# Varying an antibody against an Acidobacteriota phosphatase domain

The surface this antibody covers is a patchwork of charged side chains, small nonpolar residues and exposed backbone, spread over loops and the neighbouring strands and helices. It belongs to a phosphotyrosine protein phosphatase I domain-containing protein from Acidobacteriota.

Target sequence: MTARILFVCTGNSVRSQMAEGLARALAAPGVEVASAGTHPAGVNPLALEAMRDRGIDISAQRSKRVEDLPGEFDYVITLCDDAAQNCPTLPARRARLHWSVVDPGSAAGDEHTRRQFFHQIRDDIERRLREWLGREGLLGNAR

Starting antibody Fv: VH: QVQLVQSGAEVKKPGASVKVSCKAFGYTFTNHKIHWVRQAPGQGLEWVGWISPRYGLTNYAQKFQGRVTMTRDTSISTAYMELSRLRSDDTAVYYCARENFSYELFDIWGQGTMVTVSS VL: DIQMTQSPSSVSASVGDRVTIACRASESIYNYVNWYQQRPGKAPQLLIYAADHLASGVPSRFSGSGSGTDFTLTINSLQPEDFATYYCQQDQSVRLTFGGGTKLEIK

Here is the predicted structure of the unmutated complex.
């Protein structure tokens, strides 16, 4: 089973990076995953940490512009309202989806509180991914 | 079975232009950037630029601005690099390379095209 | 453009040796360094990406390390097929640059 999945958020710093990492870890072999942003701002260190705490290494992932991505996608999943409105030129052969996910990068509070919020958003994205990949027949076996 | 196949060796005089082709096989051509990298005899690798085949967007190394043009024909899955106003120090093997979909790395390389510039 | 300075330019070693190759960037590039191997007469092949991740099919005797400006490729227990030229490459900038190369020769 094959599919090409793109996750998009404004900065490509937190939500779409975590979604890319989680989807790559959860999806069946032959599923290709990428992420991008409308205004890329670099990968957030707290996202790297939250994913490492989940046992997933995303340190090779890059923050990049949607316009720089070549290609056609089977699924395009937007993770913030701004990205949903500003990505009209990306075709999706099977579906375009929108998951309104809170941006943990804008959270107030001390460092501990912010780290916990990153974990909560990571887990929310993971629950959505397991459910959706399962429905599409794209979920891998041992994750 | 994924591969990039380049056009054959060329001999040119100074001041001429050369156009090298790179045909993609075994994958969807528009899903990956194509980079061009050259190597003069006995020398290291030098990045020339990239093209995004779907949109035709390009980016060139500063050294080649104004002399290089990268194009593509998506109907035959082929990328092109044209270098104008050739000089003897443009003598090199020119490689095309595919950028990975998920990571910015070159996972597939063409066999190289020797371009010789001599009077 | 970001300059990548590679050292040494060449090294002589024997089968079974441990070799270390250095690469320094002119500004911080985080972990956005790739390493390529080029055998004589062949196109380069990817070895390491993101400073320390082995490409598919690359033997575990190869390893990469570093972040920021200083990066290292290490080859443990050299094999005959490892005698080649090695290049680092940054992809922090949209304008990519390579190091000057390190030629690894049999002693």
């Amino acid at each position: 089973m094959t599919a090409r999945i793109l996750f998009v958020c404004t900065g490509n710093s937190v939500r779409s990076q975590m979604a890319e990492g989680l989807a790559r870890a959860l999806a069946a072999p032959g599923v290709e995953v990428a992420s991008a942003g409308t205004h890329p701002a670099g990968v957030n260190p707290l996202a790297l940490e939250a994913m490492r705490d989940r046992g997933i290494d995303i340190s090779a992932q890059r923050s990049k512009r949607v316009e720089d991505l070549p290609g056609e996608f089977d699924y395009v999943i937007t993770l913030c309202d701004d990205a949903a409105q500003n990505c009209p030129t990306l075709p999706a052969r099977r579906a375009r989806l929108h998951w309104s996910v809170v941006d943990p990068g804008s959270a107030a509070g001390d460092e501990h509180t912010r780290r916990q919020f990153f974990h909560q958003i990571r887990d929310d994205i993971e629950r959505r991914l397991r459910e959706w990949l399962g429905r599409e027949g794209l979920l891998g076996n041992a994750r | 079975q994924v591969q990039l196949v380049q056009s054959g060796a060329e001999v040119k005089k100074p001041g001429a232009s050369v156009k090298v082709s790179c045909k993609a096989f075994g994958y969807t051509f528009t899903n990956h950037k194509i980079h061009w990298v050259r190597q003069a005899p006995g020398q290291g690798l030098e990045w020339v630029g990239w093209i995004s085949p779907r949109y035709g967007l390009t980016n060139y190394a500063q050294k080649f601005q104004g002399r290089v043009t990268m194009t593509r024909d998506t109907s035959i899955s082929t990328a092109y690099m044209e270098l104008s106003r050739l000089r003897s120090d443009d003598t090199a093997v020119y490689y095309c390379a595919r950028e990975n979909f998920s990571y910015e790395l070159f996972d597939i390389w063409g066999q190289g095209t020797m371009v010789t510039v001599s009077s | 453009d970001i300059q990548m300075t590679q050292s040494p330019s060449s090294v002589s070693a024997s089968v079974g040796d441990r070799v270390t190759i250095a690469c320094r960037a002119s500004e911080s590039i985080y972990n956005y360094v790739n390493w390529y191997q080029q055998r004589p007469g062949k196109a380069p092949q990817l070895l390491i990406y993101a400073a320390d991740h082995l490409a598919s099919g690359v033997p575990s005797r190869f390893s990469g390390s570093g972040s920021g400006t200083d990066f290292t490729l290490t080859i443990n227990s050299l094999q005959p097929e490892d005698f080649a030229t090695y290049y680092c490459q940054q992809d922090q900038s949209v304008r990519l640059t390579f190091g000057g190369g390190t030629k690894l020769e049999i002693k």

Binder residues are marked HC (heavy chain) or LC (light chain), and unmarked residues are the target's. Numbering runs sequentially along each chain. Every structure and change in binding described here is computed, not measured. Each mutant is built on the baseline, the best design so far, and compared with it.

## HC N31H/Y55M/F101N and LC D91E

What happens when these four positions change together? HC F101 lies against R4, E32, V33, A34 and F73, while HC N31 touches R4 and G71 and hydrogen-bonds to the E72 backbone. HC Y55 grazes the target, and LC D91 forms a salt bridge with R62.

Predicted affinity falls, and the starting design remains the baseline. The mutant cannot be placed reliably on the target. Losing the HC F101 ring is a plausible cause, but the replacements cannot be separated.

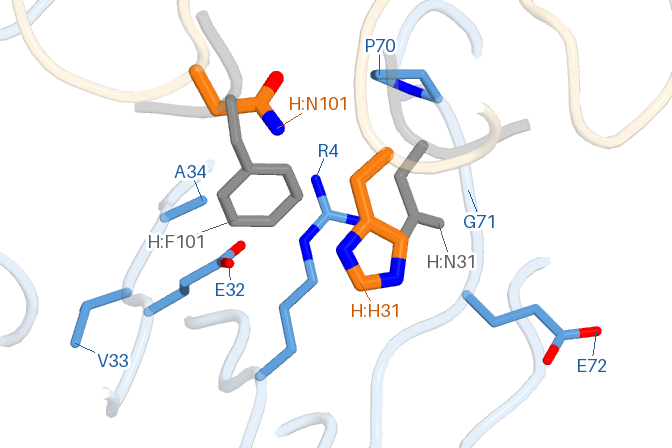
HC F101N and HC N31H near R4, V33 and G71, with old side chains gray, new ones orange and target residues blue. Only one of the repeated predictions is pictured each time, with dashes for its possible hydrogen bonds; the description keeps to bonds found in a majority of the models.

## HC R54Y

How does tyrosine compare with HC R54, which rests on G71 and P91 and forms a salt bridge with E72?

The modelled interaction gets stronger, and this mutant becomes the baseline. The tyrosine lies against G71 and E72, suggesting that a flat ring over this loop is worth more than an exposed charge pair.

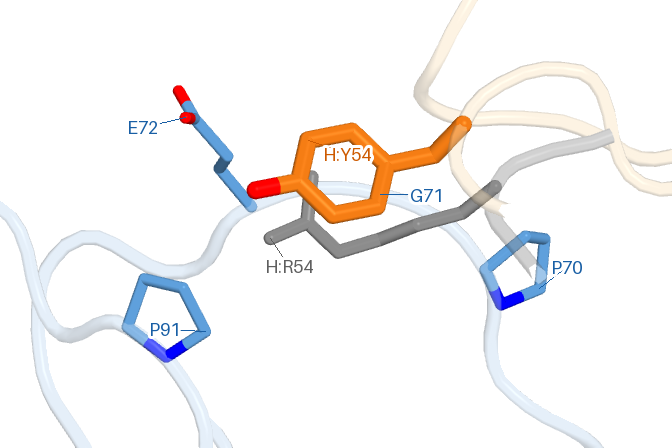
HC R54Y beside target P70, G71, E72 and P91.

## HC F101E and LC A50V/H53N/D91N

What does this combination do? HC F101 covers the patch around V33, LC A50 and LC H53 touch A60, the histidine also hydrogen-bonds to D57 and S59, and LC D91 pairs with R62.

Predicted affinity falls sharply, so the baseline stays. No dependable structure emerges. Placing glutamate on a partly nonpolar patch beside E32 may be costly, though any of the replacements could contribute.

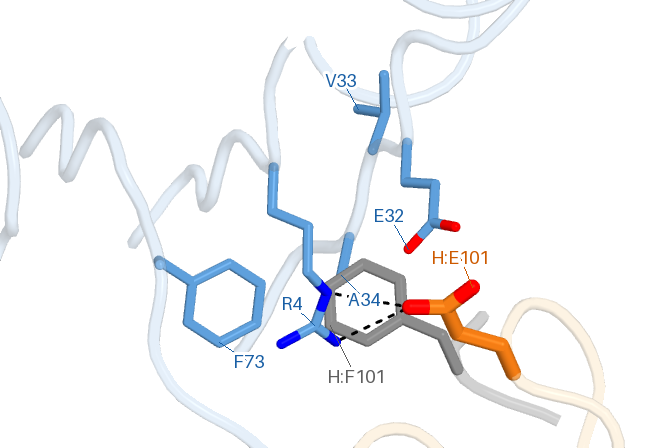
HC F101E with target R4, E32, V33, A34 and F73.

## HC S52N

HC S52 only brushes P70. What difference does asparagine make?

The mutant is predicted to bind more tightly and is carried forward. HC N52 hydrogen-bonds to the E67 backbone, and both it and HC Y54 now sit against P70. The longer side chain probably spans a gap that serine cannot.

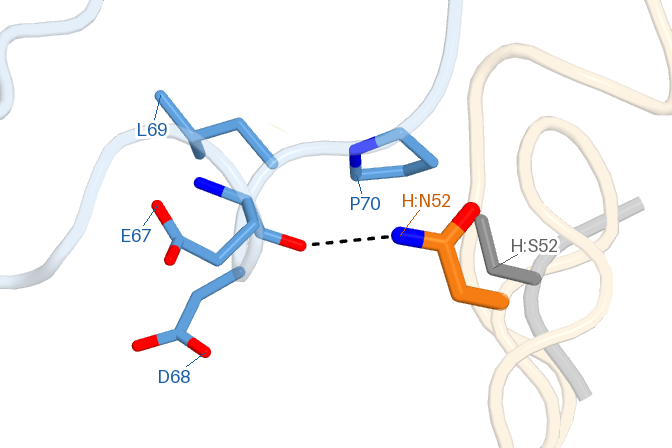
HC S52N alongside target E67, D68, L69 and P70.

## HC T30N

What about asparagine in place of HC T30, whose backbone hydrogen-bonds to that of G71?

Predicted affinity is essentially unchanged, and threonine stays. The same bond forms, presumably because it does not depend on the side chain.

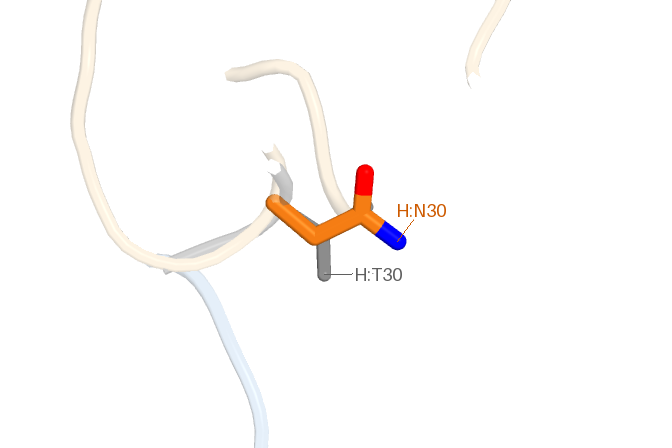
The HC T30N replacement in close-up.

## HC Y54F/Y55F/Y103W and LC D91P

How does the interface take these replacements together? HC Y54 covers P70 through E72, HC Y55 skims E67 and L69, HC Y103 touches A60, and LC D91 pairs with R62.

The modelled interaction gets much weaker, and none is kept. HC F54 lacks the P70 contact, and LC P91 retains a backbone hydrogen bond to R62 without the salt bridge. HC W103 adds contact with R24 and Q61. Lost hydroxyls, extra bulk or proline's rigidity could each be responsible.

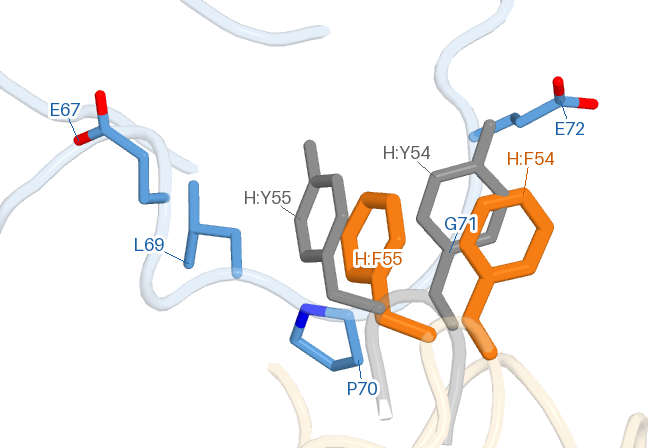
HC Y54F/Y55F near target E67, L69, P70, G71 and E72.

## HC N31L

In the baseline, HC N31 leans against R4. How does leucine fare there?

It is inferior by the score and is dropped. Leucine still touches R4, so the contacts do not explain the result. A nonpolar side chain may be ill suited to these polar surroundings.

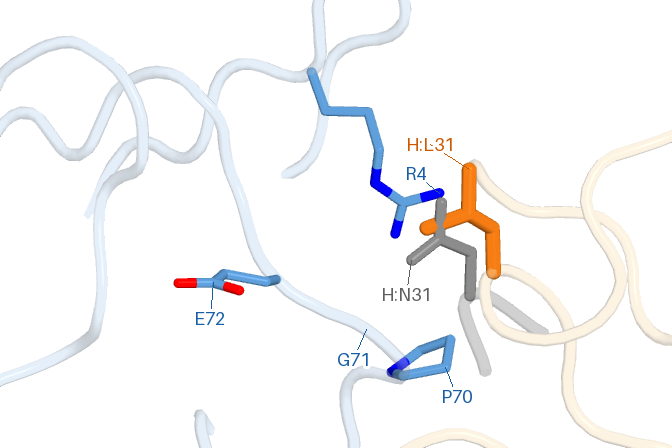
HC N31L with target R4, P70, G71 and E72.

## HC N31D

And what if HC N31, lying against R4, becomes aspartate?

Predicted affinity falls steeply, so asparagine stays. The loss comes despite continued contact and a new salt bridge with R4. Perhaps nearby E72 repels the charge, or stripping water from it costs more than the bridge returns.

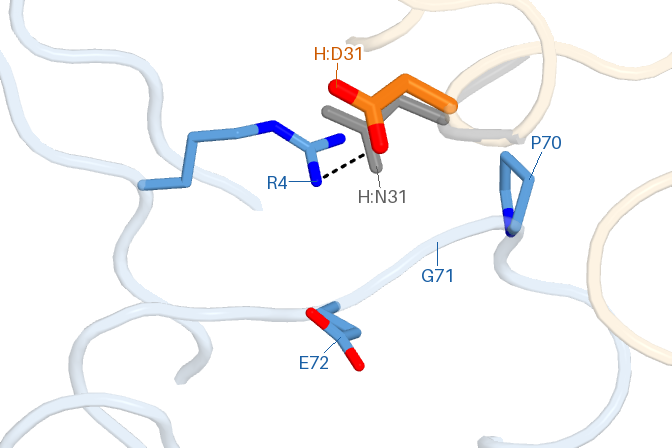
HC N31D with target R4, P70, G71 and E72.

## HC Y55R

HC Y55 makes only glancing contact with E67 and L69. What does arginine do in its place?

Predicted affinity rises, and the replacement joins the baseline. HC R55 lies along E67 and hydrogen-bonds to its backbone, while HC N52 gains a bond to the D68 backbone. A long, positive hydrogen-bond donor likely suits this acidic stretch.

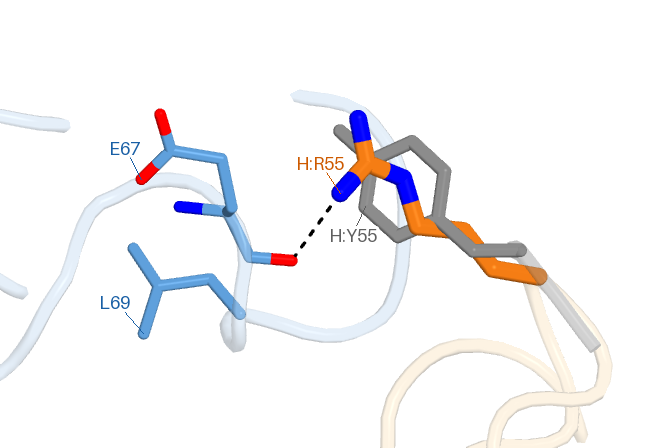
HC Y55R next to target E67 and L69.

## LC Y32H

Does it matter if LC Y32, which rests against R62, becomes histidine?

The modelled interaction holds about level, and tyrosine is retained. LC H32 and LC N31 both hydrogen-bond to R62, but that arginine loses its salt bridge with HC E104 and its bond to the LC D91 backbone. The gains and losses may cancel.

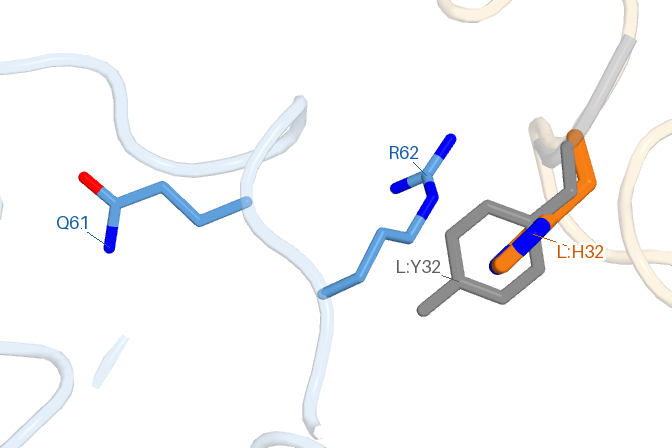
LC Y32H beside target Q61 and R62.

## HC L57K

HC L57 scarcely reaches E67. What changes with lysine?

Predicted affinity hardly moves, leaving the baseline as it is. The lysine forms a salt bridge with D68, but R62 again loses its HC E104 bridge and LC D91 backbone bond, possibly offsetting the gain.

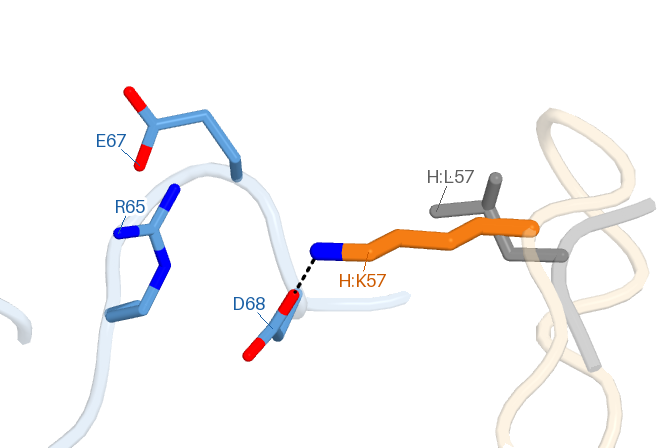
HC L57K near target R65, E67 and D68.

## LC Y32W

How does tryptophan compare with LC Y32 as a partner for R62?

The two are about equal by the score, so tyrosine stays. Tryptophan touches A60 as well as R62, but the extra surface apparently adds little.

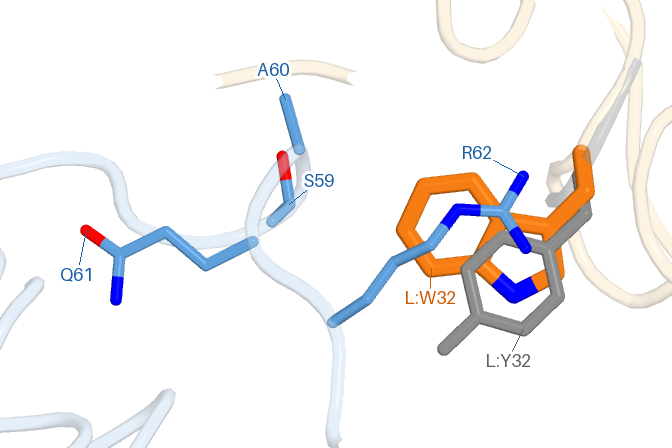
LC Y32W with target S59, A60, Q61 and R62.

## LC H53Y

LC H53 hydrogen-bonds to D57 and touches A60. What is the effect of tyrosine here?

This mutant is predicted to bind more weakly and is set aside. Tyrosine keeps those contacts, presses against D57 and bonds to S59. However, R62 loses its HC E104 bridge and LC D91 backbone bond. The larger ring may shift the binder, though the same losses also appear in neutral mutants.

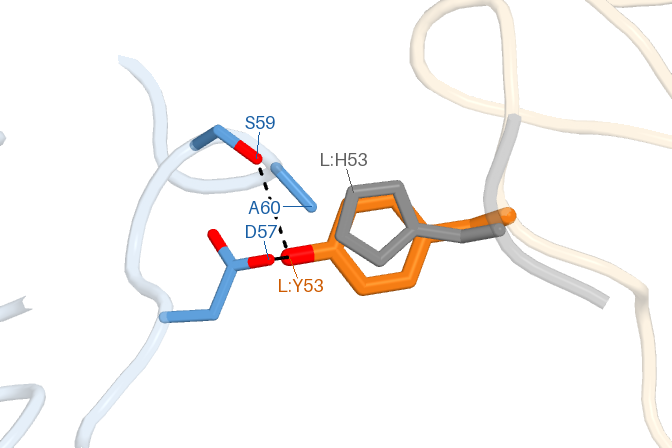
LC H53Y beside target D57, S59 and A60.

## HC L57K/N100S and LC D91Y/R95L

What comes of combining these replacements? HC L57 brushes E67, and LC D91 holds R62 through a salt bridge and a backbone hydrogen bond. Neither HC N100 nor LC R95 touches the target consistently.

The modelled interaction gets stronger, and all four enter the baseline. HC K57 pairs with D68 and LC Y91 lies against R62, while the other two still make no lasting contact. Since HC L57K alone is neutral, the gain probably needs at least one of the others, but none can be singled out.

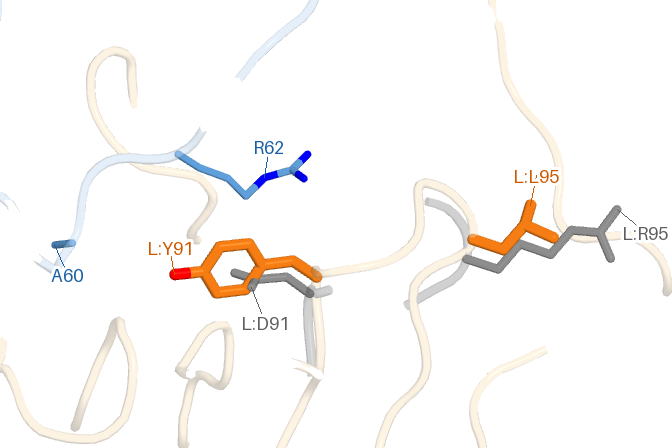
LC D91Y/R95L with target A60 and R62.

## HC Y54V

HC Y54 now covers P70, G71 and E72 and hydrogen-bonds to E72. How does valine compare?

Predicted affinity falls, and tyrosine is kept. Valine touches P70 and G71 but seems too short to reach E72.

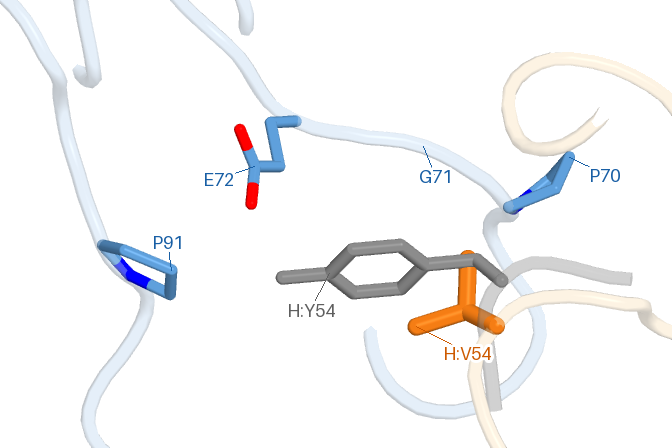
HC Y54V beside target P70, G71, E72 and P91.

## The resulting design and what the target wants

The best design of the series carries HC S52N/R54Y/Y55R/L57K/N100S and LC D91Y/R95L. It is predicted to bind much more tightly than the start, with a confidently modelled interface.

Its sequence: VH: QVQLVQSGAEVKKPGASVKVSCKAFGYTFTNHKIHWVRQAPGQGLEWVGWINPYRGKTNYAQKFQGRVTMTRDTSISTAYMELSRLRSDDTAVYYCARESFSYELFDIWGQGTMVTVSS VL: DIQMTQSPSSVSASVGDRVTIACRASESIYNYVNWYQQRPGKAPQLLIYAADHLASGVPSRFSGSGSGTDFTLTINSLQPEDFATYYCQQYQSVLLTFGGGTKLEIK

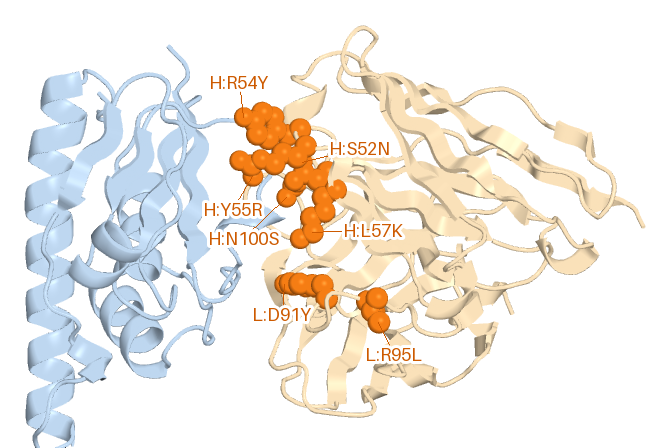
The final complex, with the target pale blue, the binder pale orange and side chains that differ from the start as orange spheres.

The clearest preferences lie along target E67 to E72. Here the predictions favor tyrosine at HC 54 to cover the loop, asparagine at HC 52 to reach exposed backbone, and arginine at HC 55, although its E67 contact is not evident in the final model. Lysine at HC 57 pairs with D68 but brings no predicted gain alone.

Elsewhere, HC F101 covers the patch around V33, and HC S102 bonds to R24 and the V33 backbone. HC Y103 and LC Y49, LC A50 and LC H53 surround A60. R62 meets HC E104 and the rings at LC 32 and LC 91. Several ring types serve at LC 32, and LC 91 need not be acidic.

The predictions argue against leucine or especially aspartate in place of HC N31, valine at HC 54 and tyrosine at LC 53. They also favor keeping HC F101, though its polar replacements appear only in combinations. An added salt bridge or a larger contact surface is not enough on its own to raise predicted affinity.